Scientist: The target is a bacterial HTH araC/xylS-type domain-containing protein: MQAHLDTDLSLDDLAQQVGMSTYHFSRLFKQSTGESPNQYVVRLRIEAAKRLLRETDLGVLEVASSVGYNSPSHLATQFKPLTGVTPSAYRHTR

The starting nanobody, numbered sequentially, is: QVQLQESGGGLVQAGGSLRLSCAASEHLGNILILGWFRQAPGKEREFVAAILWDGSGTYYADSVKGRFTISRDNAKRTQYLQMSSLKPEDTAVYYCAARALAYGTTRASAFDYWGQGTQVTVSS

Predicted starting complex, target first:
């Protein structure tokens, strides 16, 4: 079985820890939060990135790594769909 | 690095209540989920409760549903397990645990960080 390298794997592992099938856990997760486990992780990372962009002078590379992305372009790919702008542009609108 | 420390364990009579606390180090800022586990003598460690970092979801083992409540206070970097209607079967060492916002890795466990445990003993 090959390892997955995305962020939702840790919440799938939580399903195993609590004794639920992945499908059952994902359904209850979505029922309680309104989103999938993967969407939840992305949202938390983007919320943390927004705080760092507003409240610090960290470069975008450092912001990306601090919230769990391996590059500025990886952060931007997830950031822009949720916020409507790039990380750089977001910093300028504060 | 997150370091966890439990407190609030002790001896309590059946039917009683107890609140466990778990404090995290000042490095807690990138946490995904918080939880409690327990291990009774001669048994495997088992899941008790978990709470999402933003508080939007909680999860409980069937054996504690309706009796235990997990909560958190992020300003204090602390999570709590309120235990009510305690039974002798709840006697165990209770561990708090946390999962960080880590990218791109496969893990054998849902939780990266564990406390040292606090003893809860429920007498008849």
């Amino acid at each position: 079985m090959q390892a997955h390298l995305d962020t939702d794997l840790s919440l799938d592992d939580l399903a195993q820890q609590v004794g639920m099938s992945t499908y059952h856990f994902s359904r209850l997760f979505k029922q309680s939060t309104g989103e999938s486990p993967n969407q939840y992780v992305v949202r938390l990372r983007i919320e943390a990135a927004k705080r760092l962009l507003r409240e610090t002078d960290l470069g975008v590379l450092e912001v990306a790594s601090s919230v769990g992305y391996n590059s500025p372009s990886h952060l931007a790919t997830q950031f822009k769909p949720l916020t409507g702008v790039t990380p750089s542009a977001y910093r300028h609108t504060r | 690095q997150v370091q966890l420390q439990e407190s609030g364990g002790g001896l309590v009579q059946a039917g009683g209540s107890l609140r466990l606390s778990c404090a995290a180090s000042e490095h807690l800022g990138n946490i995904l989920i918080l939880g409690w586990f327990r291990q009774a003598p001669g048994k495997e460690r088992e899941f008790v409760a978990a709470i999402l970092w933003d508080g939007s979801g909680t999860y409980y083992a069937d054996s504690v549903k309706g009796r235990f409540t997990i909560s958190r206070d992020n300003a204090k970097r602390t999570q709590y397990l309120q235990m009510s209607s305690l039974k002798p079967e709840d006697t165990a060492v209770y561990y708090c645990a946390a999962r960080a916002l880590a990218y791109g890795t496969t893990r054998a466990s849902a939780f990266d960080y564990w406390g040292q445990g606090t003893q809860v003993t429920v007498s008849s």

Colleague: All structures and binding changes here are computed predictions, unconfirmed by measurement.

Scientist: Is p.Ala102Asn tolerated without loss of affinity? This CDR3 alanine has no consistent target contact.

Colleague: No, predicted affinity drops. No reliable bound arrangement emerges, and the contacts don't explain why.

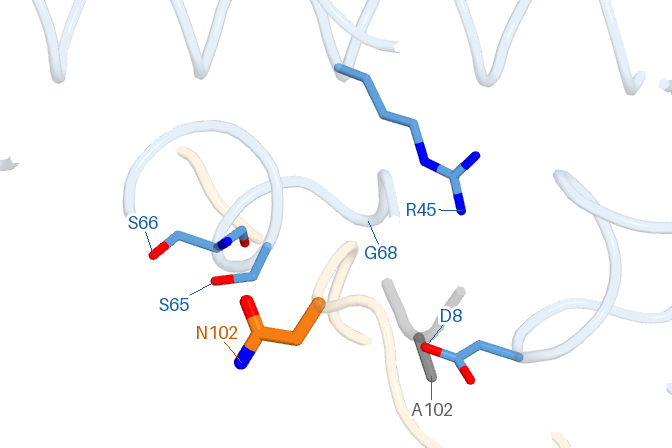
Binder edit p.Ala102Asn, old side chain gray and new orange, with target Asp8, Arg45 and Gly68 in blue. Only one of the repeated predictions is pictured each time, with dashes for its possible hydrogen bonds; only those that persist from model to model count as bonds in the text.

Scientist: Should I expect p.Asp54Ser to boost binding? This CDR2 aspartate rests against target Tyr40 and forms a salt bridge with target Arg43.

Colleague: No, expect a steep decline, with the binder's placement uncertain. Serine is shorter and uncharged, so losing the pairing with arginine may contribute.

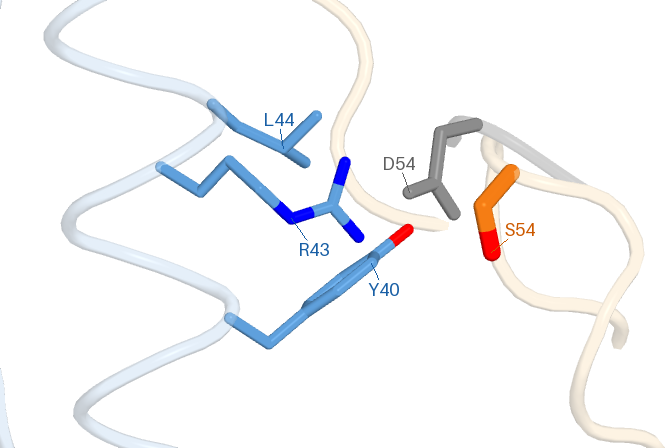
Binder edit p.Asp54Ser with target Tyr40, Arg43 and Leu44.

Scientist: Does p.Ala102Leu, at that partnerless CDR3 alanine, make the binder stickier?

Colleague: No, it is predicted to be less sticky, with no dependable pose. Polar and greasy replacements both do worse, so perhaps the loop prefers something small here.

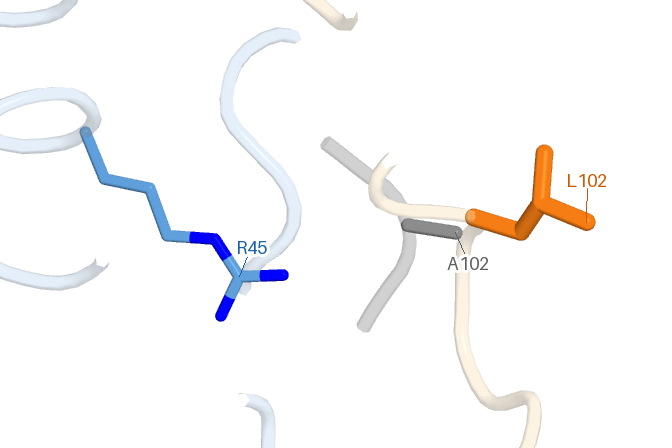
Binder edit p.Ala102Leu, overlaid on the incumbent's pose, with target Arg45.

Scientist: Are p.Asn30Thr, p.Ile33Pro and p.Ser56Tyr tolerated together? In CDR1, Asn30 grazes target Ala48 and Ile33 meets target Leu14; in CDR2, Ser56 touches target Thr33.

Colleague: No, predicted affinity falls sharply, and the mutant can't be placed reliably. Proline could distort the backbone, or tyrosine could crowd the interface, but their effects aren't separated.

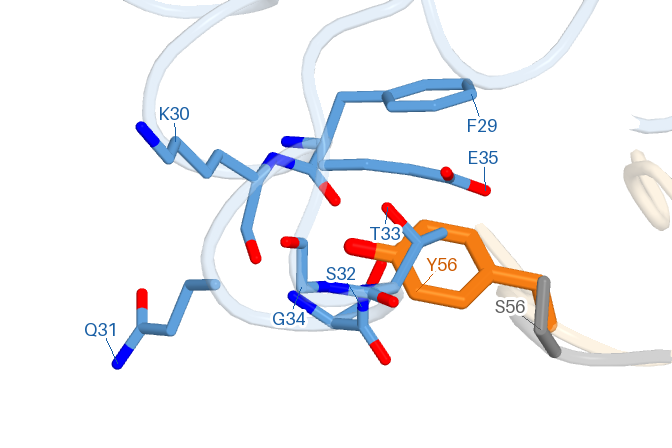
Binder edit p.Ser56Tyr, overlaid on the incumbent's pose, with target Ser32, Thr33 and Gly34.

Scientist: Should I expect a boost from p.Thr106Met? This CDR3 threonine lies against target Ala3.

Colleague: No, expect a large decline. The new contacts are uncertain, but methionine may be too long for this spot.

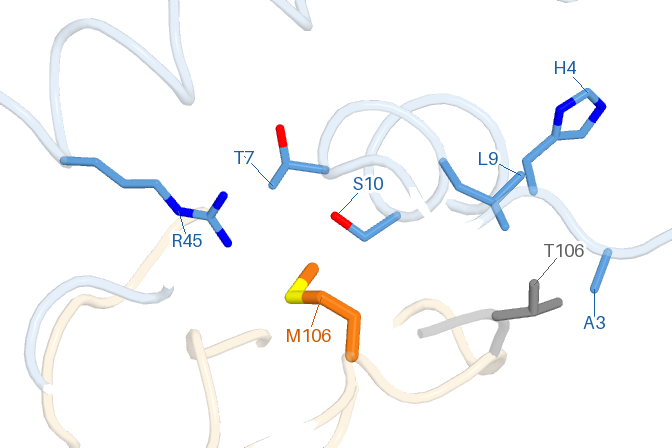
Binder edit p.Thr106Met, overlaid on the incumbent's pose, with target Ala3, His4 and Leu9.

Scientist: Do p.Leu52Ile, p.Gly57Glu and p.Arg99Thr make it stickier? CDR2's Leu52 nestles against target Phe29 and Tyr40, its Gly57 brushes target Ser32, and CDR3's Arg99 skims target Ser10.

Colleague: No, it is modelled as far less sticky, without a convincing pose. Altered branching, lost glycine flexibility or changed charge could each matter.

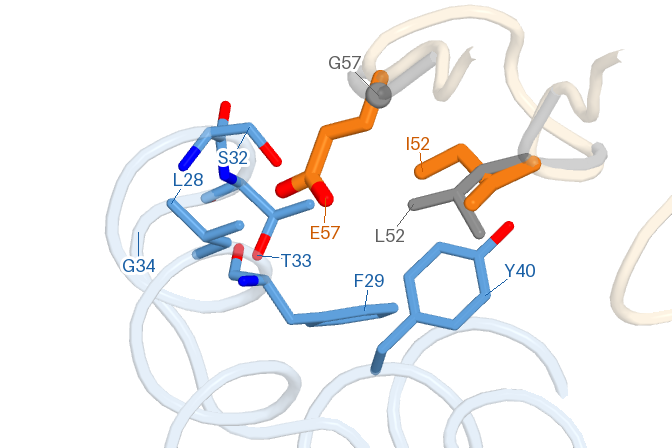
Binder edits p.Leu52Ile and p.Gly57Glu, overlaid on the incumbent's pose, with target Phe29, Ser32 and Tyr40.

Scientist: Is p.Arg107Asn tolerated? This CDR3 arginine has no regular partner on the target.

Colleague: No, computed affinity falls and the pose becomes doubtful. Direct contacts offer no explanation.

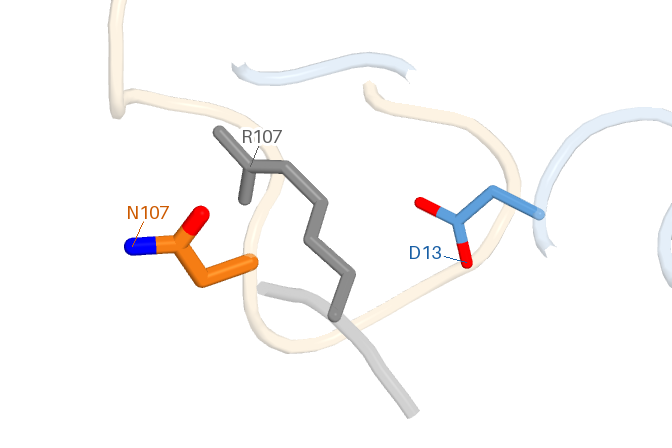
Binder edit p.Arg107Asn with target Asp13.

Scientist: Should I expect p.Leu32Phe, p.Thr106Met and p.Ser109Gln to boost binding? CDR1's Leu32 touches target Val41 and Leu44, and its backbone hydrogen-bonds to target Tyr40. In CDR3, Thr106 meets target Ala3 and Ser109 just reaches target Gln17.

Colleague: No, expect a severe decline, with no trustworthy pose. The methionine edit does comparable harm alone, so the other two can't be judged.

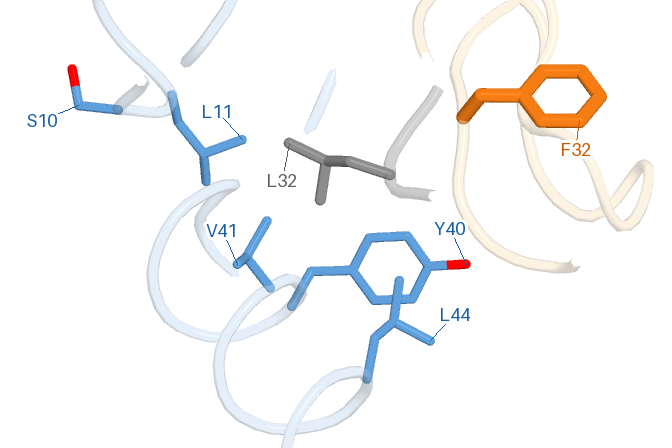
Binder edit p.Leu32Phe with target Tyr40, Val41 and Leu44.

Scientist: Does p.Thr106Ser, shrinking the binder side chain beside target Ala3, make it stickier?

Colleague: No, less sticky in the prediction, and its placement is unclear. Serine keeps the hydroxyl but lacks the methyl. With methionine also worse, threonine's compact, branched shape may be what fits.

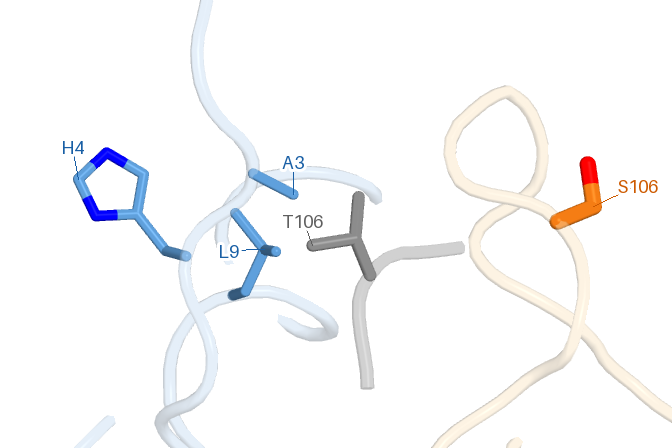
Binder edit p.Thr106Ser, overlaid on the incumbent's pose, with target Ala3, His4 and Leu9.

Scientist: Is p.Ser56Ala tolerated, where CDR2 touches target Thr33?

Colleague: Yes, and predicted affinity even improves, making this the incumbent. Alanine still touches target Thr33, suggesting that contact needs no hydroxyl. Binder Asp54 gains a hydrogen bond to target Tyr40 but loses its salt bridge to target Arg43, while binder Leu32 and Trp53 lose their backbone bonds to that tyrosine. This mixed exchange doesn't clearly explain the gain, and the salt bridge seems dispensable here.

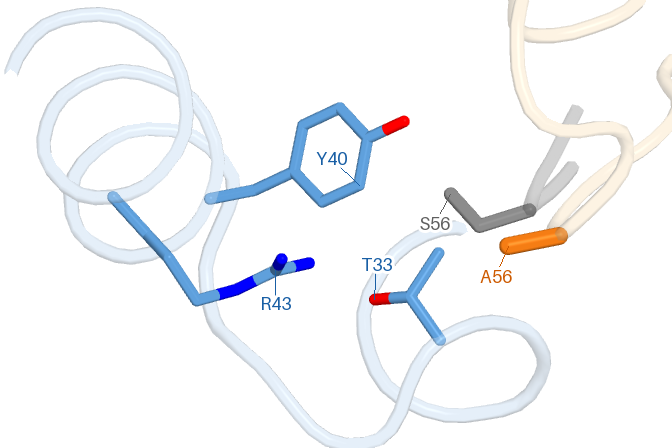
Binder edit p.Ser56Ala with target Thr33, Tyr40 and Arg43.

Scientist: Should I expect p.Ala110Val to boost binding? This CDR3 alanine sits against target Asp13, Leu14 and Gln17.

Colleague: No, expect a decline. Valine touches the same residues, so it probably adds bulk where the target helix is already close.

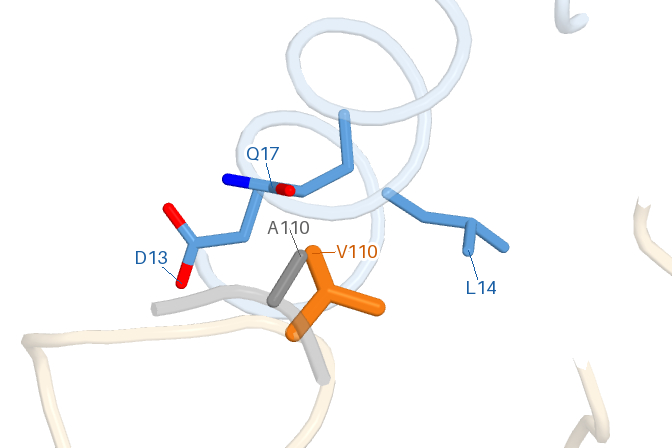
Binder edit p.Ala110Val with target Asp13, Leu14 and Gln17.

Scientist: Does p.Tyr103Leu make it stickier? In the incumbent, this CDR3 tyrosine only brushes target Arg45 and Gly68.

Colleague: No, it is predicted to be about equally sticky, so tyrosine stays. Leucine settles against target Gly68, suggesting this loop contact doesn't require an aromatic ring.

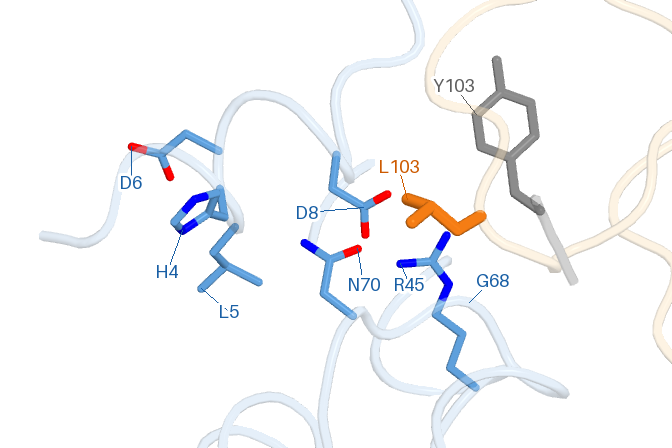
Binder edit p.Tyr103Leu with target Arg45, Gly68 and Asn70.

Scientist: Is p.Leu52Ile tolerated alone? That's the CDR2 leucine against target Phe29 and Tyr40.

Colleague: No, predicted affinity plunges and no credible pose remains. Isoleucine is similarly greasy but branches nearer the backbone, so these aromatic rings probably demand a particular shape. This edit could also account for the earlier triple mutant containing it.

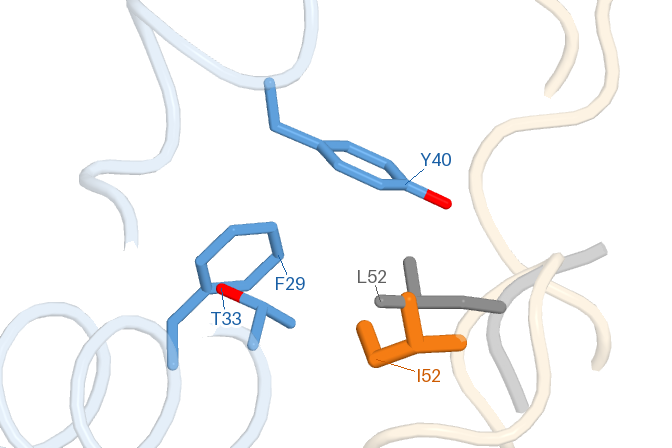
Binder edit p.Leu52Ile with target Phe29, Thr33 and Tyr40.

Scientist: Should I expect a boost from p.Ala56Ser, p.Leu101Met and p.Gly104Gln? CDR2's Ala56 touches target Thr33; in CDR3, Leu101 meets target Leu44 and Arg45, while Gly104 has no stable partner.

Colleague: Yes, a boost is predicted, and all three pass into the new incumbent. Binder Met101 keeps leucine's contacts, adds target Ala48 and Val67, and forms a backbone-to-backbone hydrogen bond with target Gly68. The restored binder Ser56 touches target Thr33, and binder Gln104 finds no lasting contact.

Binder Leu32 and Trp53 regain their backbone bonds to target Tyr40, binder Asp54 loses its hydrogen bond there, and Leu32 shifts its packing from target Tyr40 to Leu44. Methionine's flexible reach between helix and loop is a plausible reason for the gain, but no mutant isolates it.

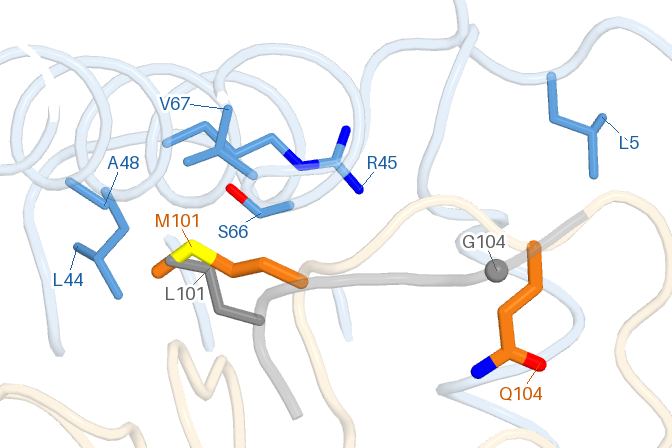
Binder edits p.Leu101Met and p.Gly104Gln with target Leu44, Arg45, Ala48 and Val67.

Scientist: Do p.Leu52Arg, p.Asp54Asn and p.Tyr103Gly make it stickier? Binder Leu52 meets target Phe29 and Tyr40, and binder Asp54 touches that tyrosine and again pairs with target Arg43. Binder Tyr103 now lies along target Ser65, Gly68, Tyr69 and Asn70, with a backbone hydrogen bond to that serine.

Colleague: No, expect it to be far less sticky, with the pose unresolved. Putting charge against an aromatic patch, neutralizing a salt bridge and removing a ring could all contribute.

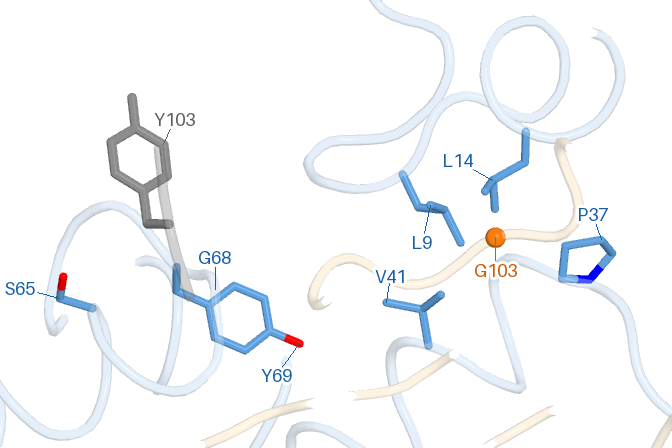
Binder edit p.Tyr103Gly, overlaid on the incumbent's pose, with target Ser65, Gly68 and Tyr69.

Scientist: Is p.Asn30Glu tolerated? This CDR1 asparagine now rests on target Ala48.

Colleague: Yes, and computed affinity even improves, so it becomes the incumbent. Glutamate keeps that contact and adds a salt bridge to target Arg51, about a helical turn along. Its extra length and negative charge probably explain the gain. Elsewhere, binder framework Phe47 picks up target Gln17, and binder Trp53 loses its packing against target Leu44.

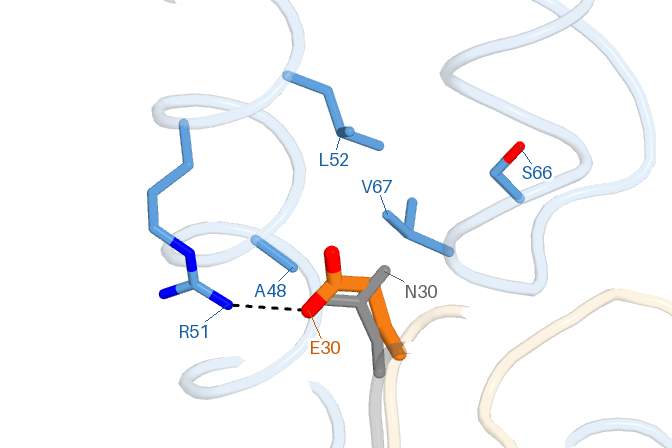
Binder edit p.Asn30Glu with target Ala48, Arg51 and Leu52.

Scientist: Should I expect p.Asp54Val, p.Met101Trp and p.Ser109Tyr to boost binding? Binder Asp54 pairs with target Arg43. Binder Met101 spans target Leu44, Arg45, Ala48 and Val67 and bonds to target Gly68, while binder Ser109 grazes target Asp13.

Colleague: No, expect a large decline, with no reliable placement. Losing the charge or accommodating two bulky aromatics could be responsible; the effects can't be untangled.

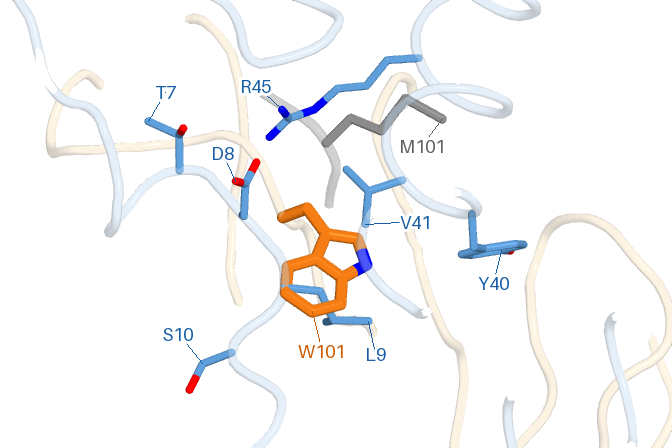
Binder edit p.Met101Trp, overlaid on the incumbent's pose, with target Tyr40, Val41 and Arg45.

Scientist: Which design comes out best overall?

Colleague: The one carrying p.Asn30Glu, p.Leu101Met and p.Gly104Gln, with position 56 back to serine. Its predicted binding is far better than the start's, with moderate confidence in the interface. Its sequence is: QVQLQESGGGLVQAGGSLRLSCAASEHLGEILILGWFRQAPGKEREFVAAILWDGSGTYYADSVKGRFTISRDNAKRTQYLQMSSLKPEDTAVYYCAARAMAYQTTRASAFDYWGQGTQVTVSS

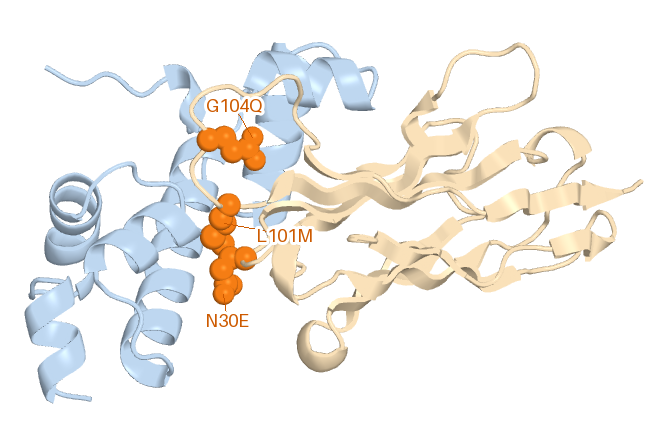
The final complex, target pale blue and binder pale orange, with side chains differing from the start as orange spheres.

Scientist: What does this target want from a binder?

Colleague: The predictions favor closely fitted hydrophobic side chains against its helices. Binder Leu52 meets target Phe29 and Tyr40, where even isoleucine is costly, and binder Leu32 covers target Val41 and Leu44. Binder Ile33, Phe47 and Tyr59 meet target Leu14, Val18 and Phe25 respectively, though none is varied alone. Flexible methionine at binder 101 appears to extend the packing toward target Ala48 and Val67.

Around that core, they favor acidic residues at binder 30 and 54, facing target Arg51 and Arg43. Elsewhere on the binder, they favor serine or alanine at 56, alanine at 102 and 110, threonine at 106 and arginine at 107; leucine matches tyrosine at 103 in the one setting tried. They argue against adding bulk at those small positions, removing the acid at 54, or assuming that a residue without target contacts is free to change.